Editing a minibinder against ribonuclease UK114

The binder covers an exposed β-strand of ribonuclease UK114, from a neopteran insect, together with nearby loops and part of a helix. It is a 91-residue minibinder that pairs its first strand with the target's strand and lays its first helix alongside. Every structure and binding effect described here is computed rather than measured.

Target sequence: MLFTKYTNIYQAVLVNHTLYLSGILGVDVKTEKLAIGGAVAEARQALINMGHILKEAGSDYDKVIKTTIFLQDINNFTGVNEVYKEFFKENYPARSTFQVGKLPMGAQFEIEAIAVAGELETI

Starting binder sequence: SSLKSVIKIFLAHFLKMARAALFLLKHTNVENVKLLFGGVAIRVKKITEGGKTRYIVVVKDPKGEIKKELDSPEELDKYMDEVFEEKFGNQ

Co-folded model of the target and the binder:
Amino acid sequence: MLFTKYTNIYQAVLVNHTLYLSGILGVDVKTEKLAIGGAVAEARQALINMGHILKEAGSDYDKVIKTTIFLQDINNFTGVNEVYKEFFKENYPARSTFQVGKLPMGAQFEIEAIAVAGELETI
Amino acid sequence: SSLKSVIKIFLAHFLKMARAALFLLKHTNVENVKLLFGGVAIRVKKITEGGKTRYIVVVKDPKGEIKKELDSPEELDKYMDEVFEEKFGNQ
């Protein structure tokens, strides 16, 4: 059950079949702290957290159509990208990646997404 | 900043986005909105039959689920204000 395991600090809004996810950080819900290990560890935890939000909204990774990644240090891109490819294996979303000055909690990684959710009506 | 401070910032942004989604539901052809934050899931569905519009709100959290039917946009706004205050008003 999504509600019993997680401190749900992440936000999602679904309008008809379009899901908007923002503010996804690599916070381990058990410790309530950023995952230890820098941008790569944070990216992995953030993408796991995204999966829980996607499932709650009736979506999944293969229904994500756009991601935006914010890095505190663009030099972490290569390592982050290897983790990202573990979750987005097919039908890759359009992606933008930016270096930013500062992220919440001193995070090294943050991701936003737009996804399709729910079933299409059968005509 | 602490986790609590981040949650307050994210909640403020969430509520602004939630109000925008509800505005779309009331004033456009959007028929379904789902709002997810803090272990709370709120689904709002607009139903139009015979030229009359009503709204069904389902509020779900780990403790249970409440369903409410509203007969106007004004009643929807009032109920959603009550839900937001109840679920998020202390943090």

Each trial edits the parent sequence, meaning the best binder so far, and is compared with it. An edit is carried forward only when its variant becomes the new parent.

The first trial changes Val33 to Ser in the binder's first strand and Gly39 to Ala in the following loop. Val33 grazes target Leu14, and Gly39 grazes target Phe3 and Asn8. The variant is predicted to engage the target less strongly than the parent sequence does. No reliable bound arrangement emerges. Serine may weaken the strand, or alanine may restrict the loop, but the effects cannot be separated.

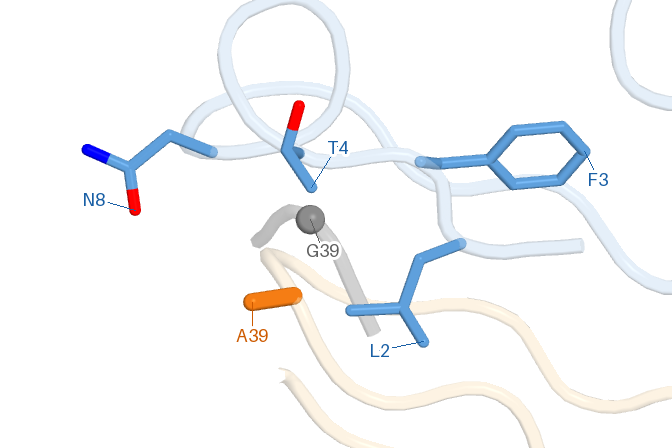
Binder Gly39 to Ala near target Leu2, Phe3, Thr4 and Asn8, with the old residue gray, the new one orange and the target's residues blue. Throughout, dashed lines are the polar contacts of just the one model drawn; the description keeps to bonds found in a majority of the models.

Next comes Lys34 to Leu. The lysine pairs its backbone with target Leu14, rests against that residue and hydrogen-bonds to the backbone of target Glu56. The prediction is that this edit leaves the binder binding more tightly. Leu34 gives up the Glu56 bond, keeps both Leu14 interactions and adds contact with target Ala57. A nonpolar side chain probably suits these nonpolar neighbors better than a charged one. The edit joins the parent sequence.

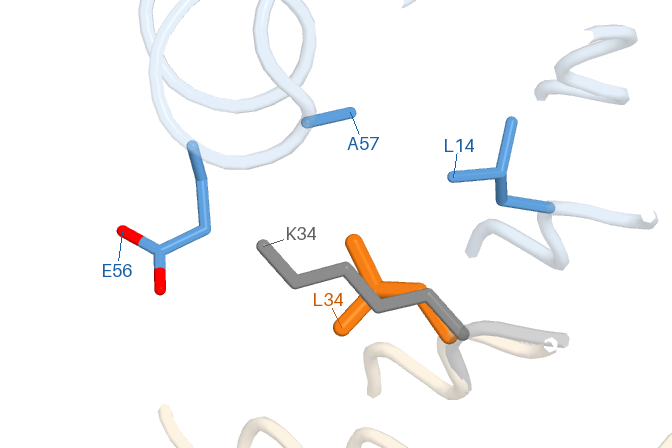
Binder Lys34 to Leu beside target Leu14, Glu56 and Ala57.

Leu3 to Ser, in the first helix, is paired with Lys87 to Tyr, in the second. Leu3 lies against target Glu32 and Met105, while Lys87 only brushes target Phe3. The variant is expected to bind less strongly. Neither new residue keeps a lasting contact, and the lost leucine packing is a plausible cause, though this trial does not isolate it.

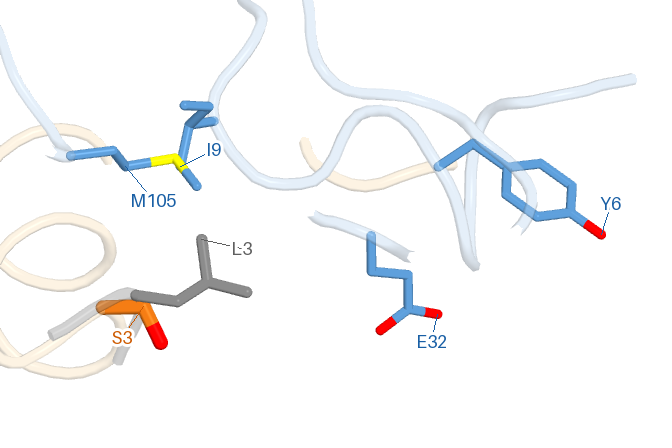
Binder Leu3 to Ser with target Tyr6, Ile9, Glu32 and Met105.

Leu3 to Lys, on its own, replaces the same leucine beside target Glu32 and Met105. With this edit, the modelled complex is less stable. Lysine, like serine, fails to settle on the target, which suggests that length cannot substitute for a hydrophobic side chain here. A new hydrogen bond from binder Arg43 to the backbone of target Glu56 does not make up the difference.

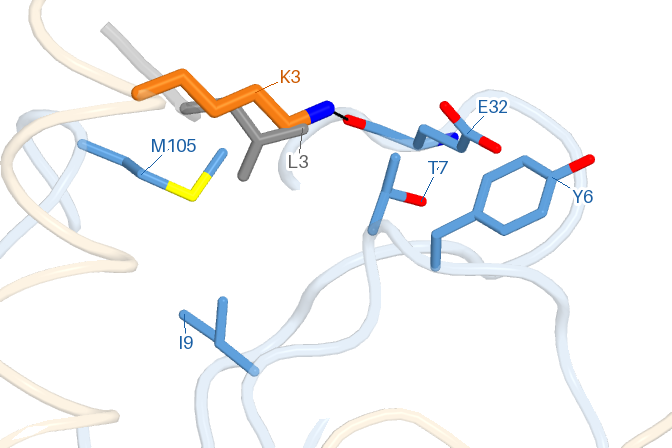
Binder Leu3 to Lys with target Tyr6, Thr7, Ile9, Glu32 and Met105.

Asp71 to Asn removes a charge from a loop residue with no lasting target contact. The predicted hold on the target is neither tighter nor looser. Asparagine also stays off the interface, which probably explains the indifference, and the parent keeps Asp71.

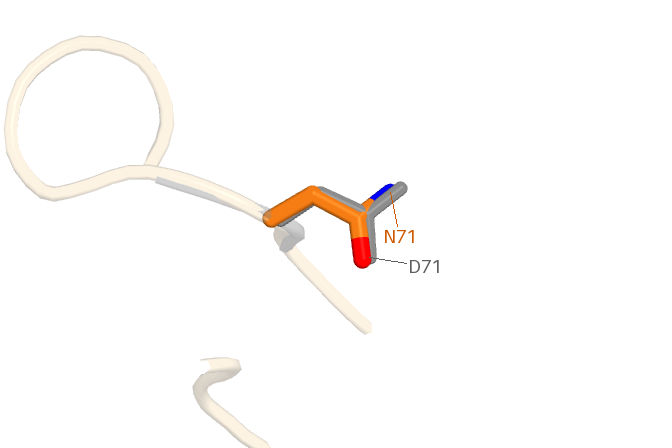
Binder Asp71 to Asn, with the old binder overlaid on the new pose and no target residue near enough to draw.

Gly38 to Asp adds a side chain just past the first strand, where glycine skims target Phe3, Tyr6, Asn8 and Tyr10. The variant is computed to engage the target about as strongly as the parent does. Asp38 touches target Asn8 and hydrogen-bonds to it, but the cost of drawing a charge out of water may cancel the gain. Gly38 stays.

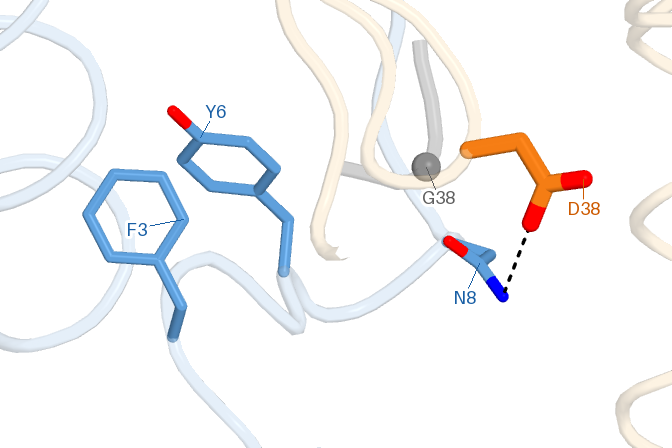
Binder Gly38 to Asp near target Phe3, Tyr6 and Asn8.

Glu31 to Asp comes with Ile66 to Glu. Glu31, in the loop before the first strand, hydrogen-bonds through its backbone to target Asn16, while Ile66, in the fourth strand, has no regular target partner. Together the edits are predicted to leave the binder binding more tightly. Asp31 keeps the same bond and Glu66 gains no partner, so the contacts do not explain the result. Both edits are carried forward, with neither singled out.

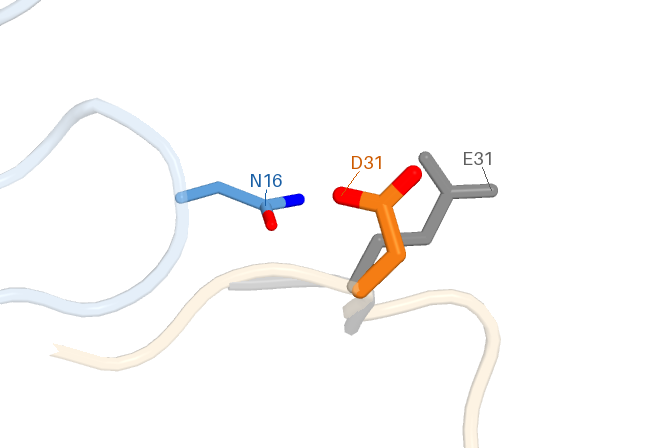
Binder Glu31 to Asp beside target Asn16.

The next trial combines Phe10 to Ile with Leu34 to Val. From the first helix, Phe10 presses on target Ile9, Gly23 and Pro104, while Leu34 covers target Leu14 and Ala57. The variant is expected to bind far less strongly. It cannot be placed on the target with confidence. Both replacements are smaller and β-branched, so either could leave a gap in the interface.

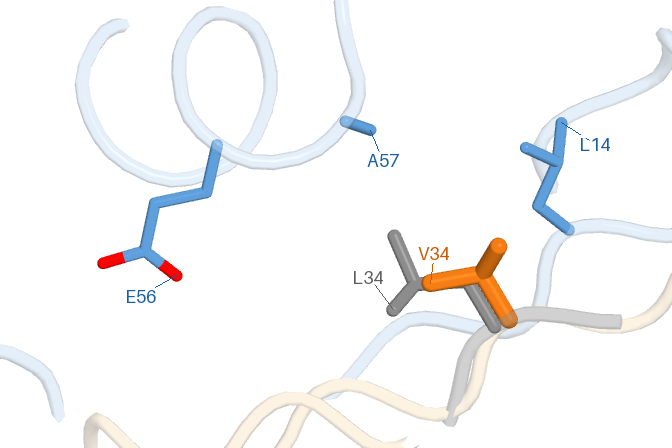
Binder Leu34 to Val with target Leu14, Glu56 and Ala57.

Asp31 to Pro and Gly38 to Asp flank the first strand. Asp31 makes the backbone bond to target Asn16, and Gly38 lightly touches target Thr7, Asn8 and Tyr10. If the binder acquires both, the predicted complex is far less stable. No dependable binding geometry remains. Since Asp38 alone is tolerated in an earlier parent, suspicion falls on proline, which lacks a backbone NH and constrains the chain.

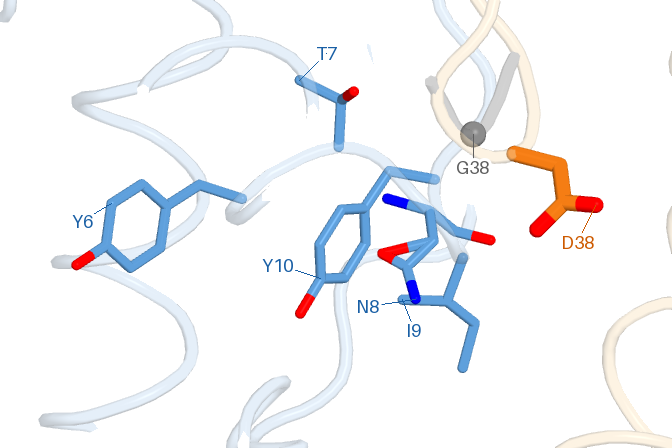
Binder Gly38 to Asp alongside target Tyr6, Thr7, Asn8, Ile9 and Tyr10.

Ala41 to Ser adds a hydroxyl in the second strand, where alanine just reaches target Glu56. The computed hold is essentially unchanged. Serine remains equally peripheral, and new contacts from binder Leu3 to target Glu32 and from binder Phe37 to target Phe3 bring no clear benefit. The parent is unchanged.

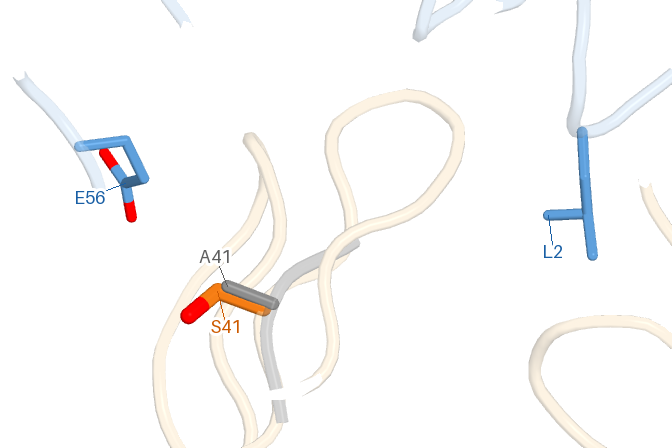
Binder Ala41 to Ser near target Leu2 and Glu56.

Asn32 to Asp and Leu35 to Phe both fall in the first strand. Asn32 bonds to target Asn16 through backbone and side chain, and Leu35 sits on target Val13. This variant is predicted to engage the target far less strongly than the parent does. Asp32 keeps the backbone bonds but loses the side-chain bond, plausibly because a carboxylate cannot donate a hydrogen as an amide can. Phe35 still meets target Val13, but binder Phe14 no longer does, perhaps through crowding. Either edit could be responsible.

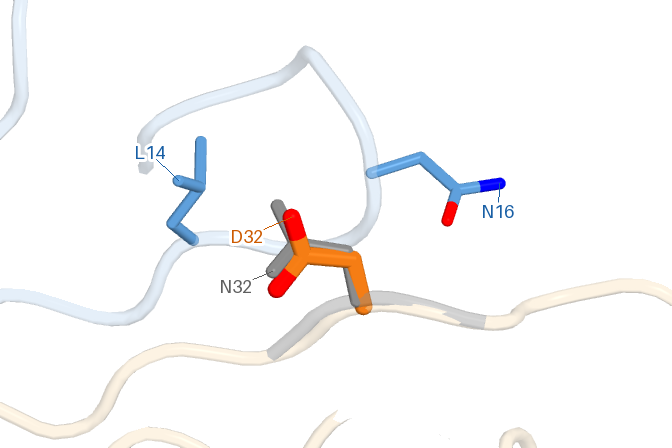
Binder Asn32 to Asp beside target Leu14 and Asn16.

Phe10 to Tyr and Leu34 to Phe enlarge two side chains, the first touching target Ile9, Gly23 and Pro104, the second target Leu14 and Ala57. In the prediction, they leave the binder binding less tightly. Tyr10 retains only target Ile9, and while Phe34 adds target Glu56, binder Leu36 loses it. The hydroxyl may fit poorly in a nonpolar spot, or the new ring may displace its neighbor.

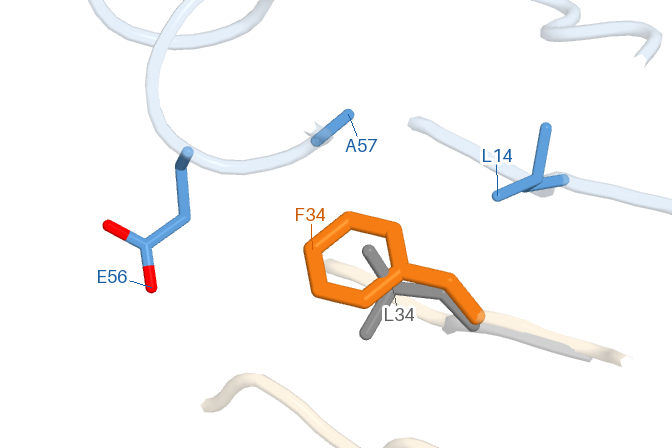
Binder Leu34 to Phe with target Leu14, Glu56 and Ala57.

Leu3 to Ser now comes with Leu34 to Ala. In this parent, Leu3 touches target Met105, and Leu34 spans target Leu14 and Ala57. The variant is expected to bind less strongly. Ser3 loses its contact, Ala34 falls short of target Ala57, and binder Ile7 leaves target Ile9. Reduced hydrophobic coverage is the likely cause, though each edit's share is unknown.

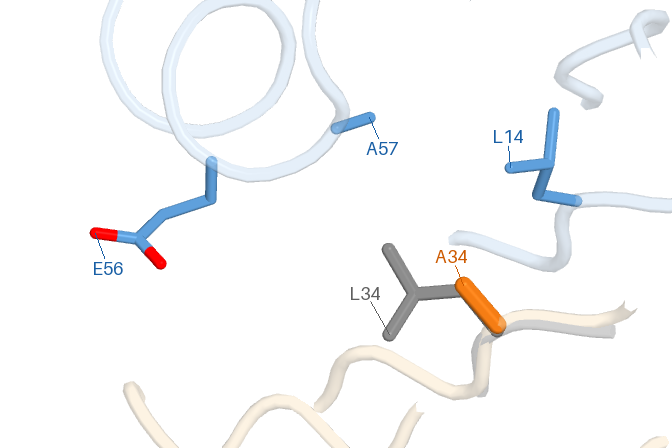
Binder Leu34 to Ala with target Leu14, Glu56 and Ala57.

Ser5 to Glu is tried with Ala41 to Ser. Ser5, in the first helix, has no persistent target contact, and Ala41 grazes target Glu56. With both edits, the modelled complex is more stable. Neither position gains a contact, but binder Leu3 picks up target Leu2, Phe3 and Glu32, while binder Phe10 leaves target Ile9. Ser41 alone makes little difference to this same parent, so Glu5, alone or in combination, probably matters, perhaps by shifting how the helix sits. Both edits enter the parent sequence.

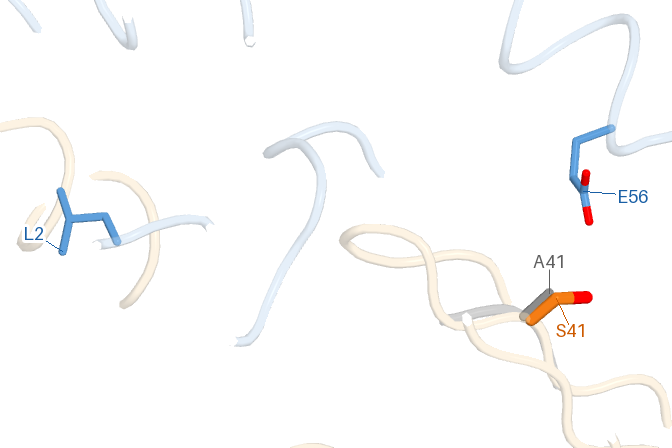
Binder Ala41 to Ser with target Leu2 and Glu56.

Leu36 to Ile alters a first-strand residue that pairs its backbone with target Ala12 and lies against target Ala12 and Glu56. The predicted hold is far looser. Ile36 keeps those same contacts, so they do not explain the drop. Farther away, binder Leu3 and Lys4 lose target Leu2 and binder Ile7 loses target Ile9, although binder Phe10 regains it. Branching closer to the backbone may tilt the whole binder.

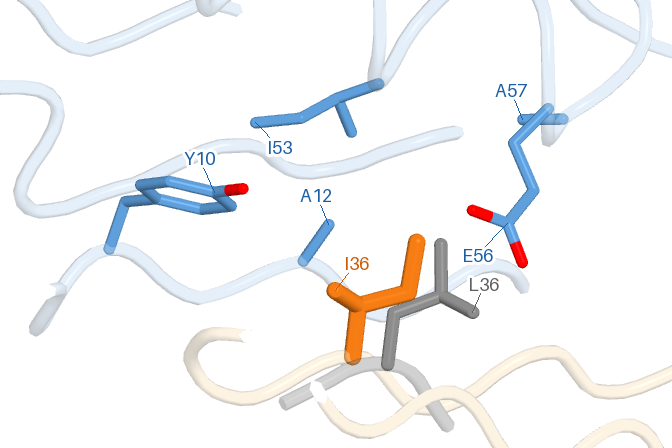
Binder Leu36 to Ile among target Tyr10, Ala12, Ile53, Glu56 and Ala57.

Asn32 to Leu is combined with Lys87 to His. Asn32 makes its hydrogen bonds to target Asn16, while Lys87 brushes target Lys5 and Tyr6. The variant is computed to engage the target far less strongly than the parent does. Its position on the target is uncertain. Leucine, like aspartate, cannot donate a side-chain hydrogen bond, which again hints at a role for the amide, although neither trial edits Asn32 alone.

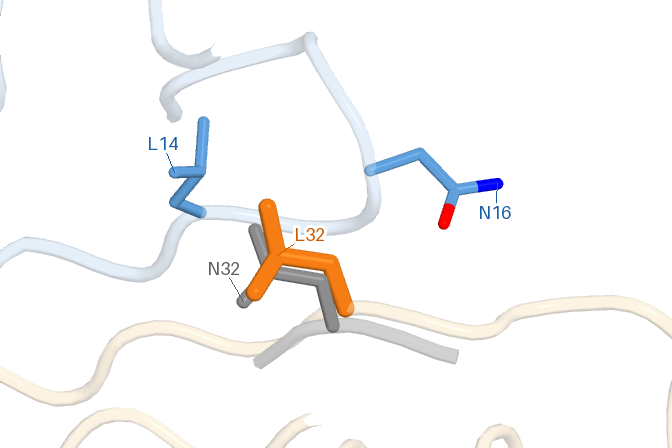
Binder Asn32 to Leu beside target Leu14 and Asn16.

Val33 to Trp and Gln91 to Trp place large rings in the first strand and at the chain's end, where the old residues make only glancing contact with target Leu14 and Lys5, respectively. The edits are predicted to leave the binder binding far less tightly. There is no trustworthy complex to inspect. Val33 may support the strand's shape in a way that neither serine nor tryptophan does, but both come with a second edit.

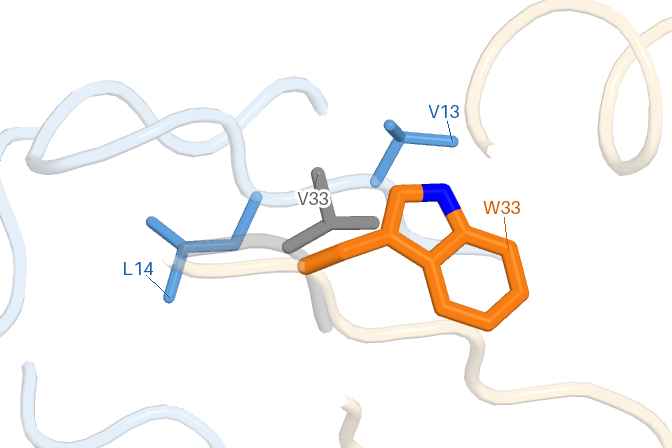
Binder Val33 to Trp near target Val13 and Leu14.

Lys8 to Glu reverses a charge in the first helix, at a residue with no lasting target contact. The variant is expected to bind more strongly. Glu8 also stays off the target, but contacts shift elsewhere. Binder Ile7 gains target Phe3, and a backbone bond to target Asn8 passes from binder Gly38 to Gly39, while binder Leu3 and Phe14 lose target Ile9 and Gln11, respectively. These exchanges offer no clear explanation, and an indirect effect of charge is possible. The edit is kept.

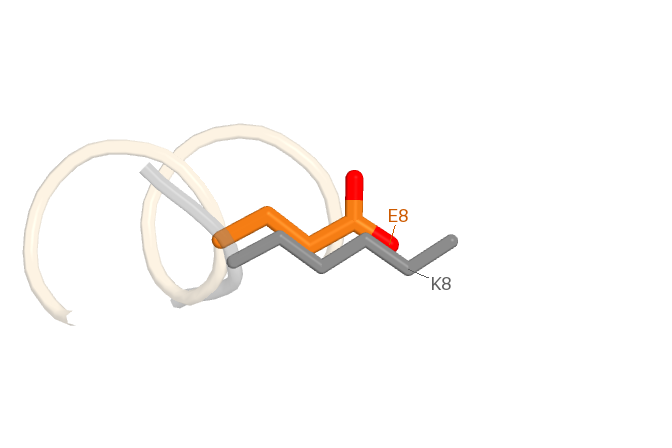
Binder Lys8 to Glu, with no target residue near enough to draw.

The best design overall carries Ser5 to Glu, Lys8 to Glu, Glu31 to Asp, Lys34 to Leu, Ala41 to Ser and Ile66 to Glu. It is predicted to bind far better than the starting binder, and its interface is modelled with confidence.

Final binder sequence: SSLKEVIEIFLAHFLKMARAALFLLKHTNVDNVLLLFGGVSIRVKKITEGGKTRYIVVVKDPKGEEKKELDSPEELDKYMDEVFEEKFGNQ

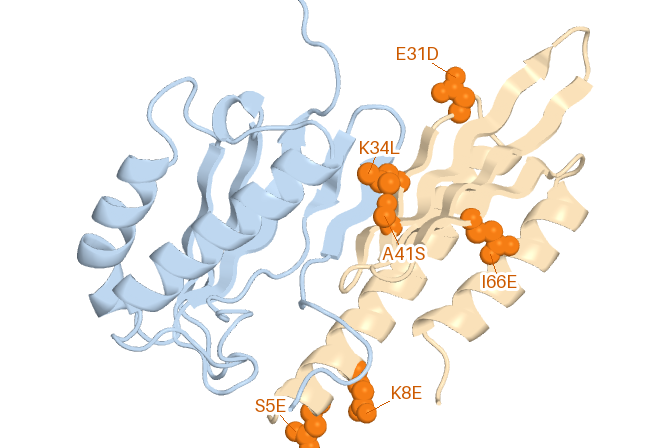
The whole final complex, with the target pale blue, the binder pale orange and side chains that differ from the start as orange spheres.

Against this target, the predictions favor a binder strand whose backbone pairs with target Asn16, Leu14 and Ala12 through binder positions 32, 34 and 36. They favor asparagine at 32, with its extra hydrogen bond, leucine at 34 to cover target Leu14 and Ala57, and leucine rather than isoleucine at 36. Binder Gly38 and Gly39 extend the backbone bonding to target Thr7, Asn8 and Tyr10.

They also favor a hydrophobic helix face, with binder Leu3 and Val6 on target Met105, binder Ile7 on target Ile9, binder Phe10 on target Gly23 and Leu25, and binder Phe14 and Met17 on target Val13. Glutamate is favored off that face, at binder position 8 and probably 5. The clearest things to avoid in the binder are a polar or charged residue at 3 and isoleucine at 36. Paired edits also caution, less directly, against proline at 31, phenylalanine at 35, and replacing Phe10, Asn32, Val33 or Leu34.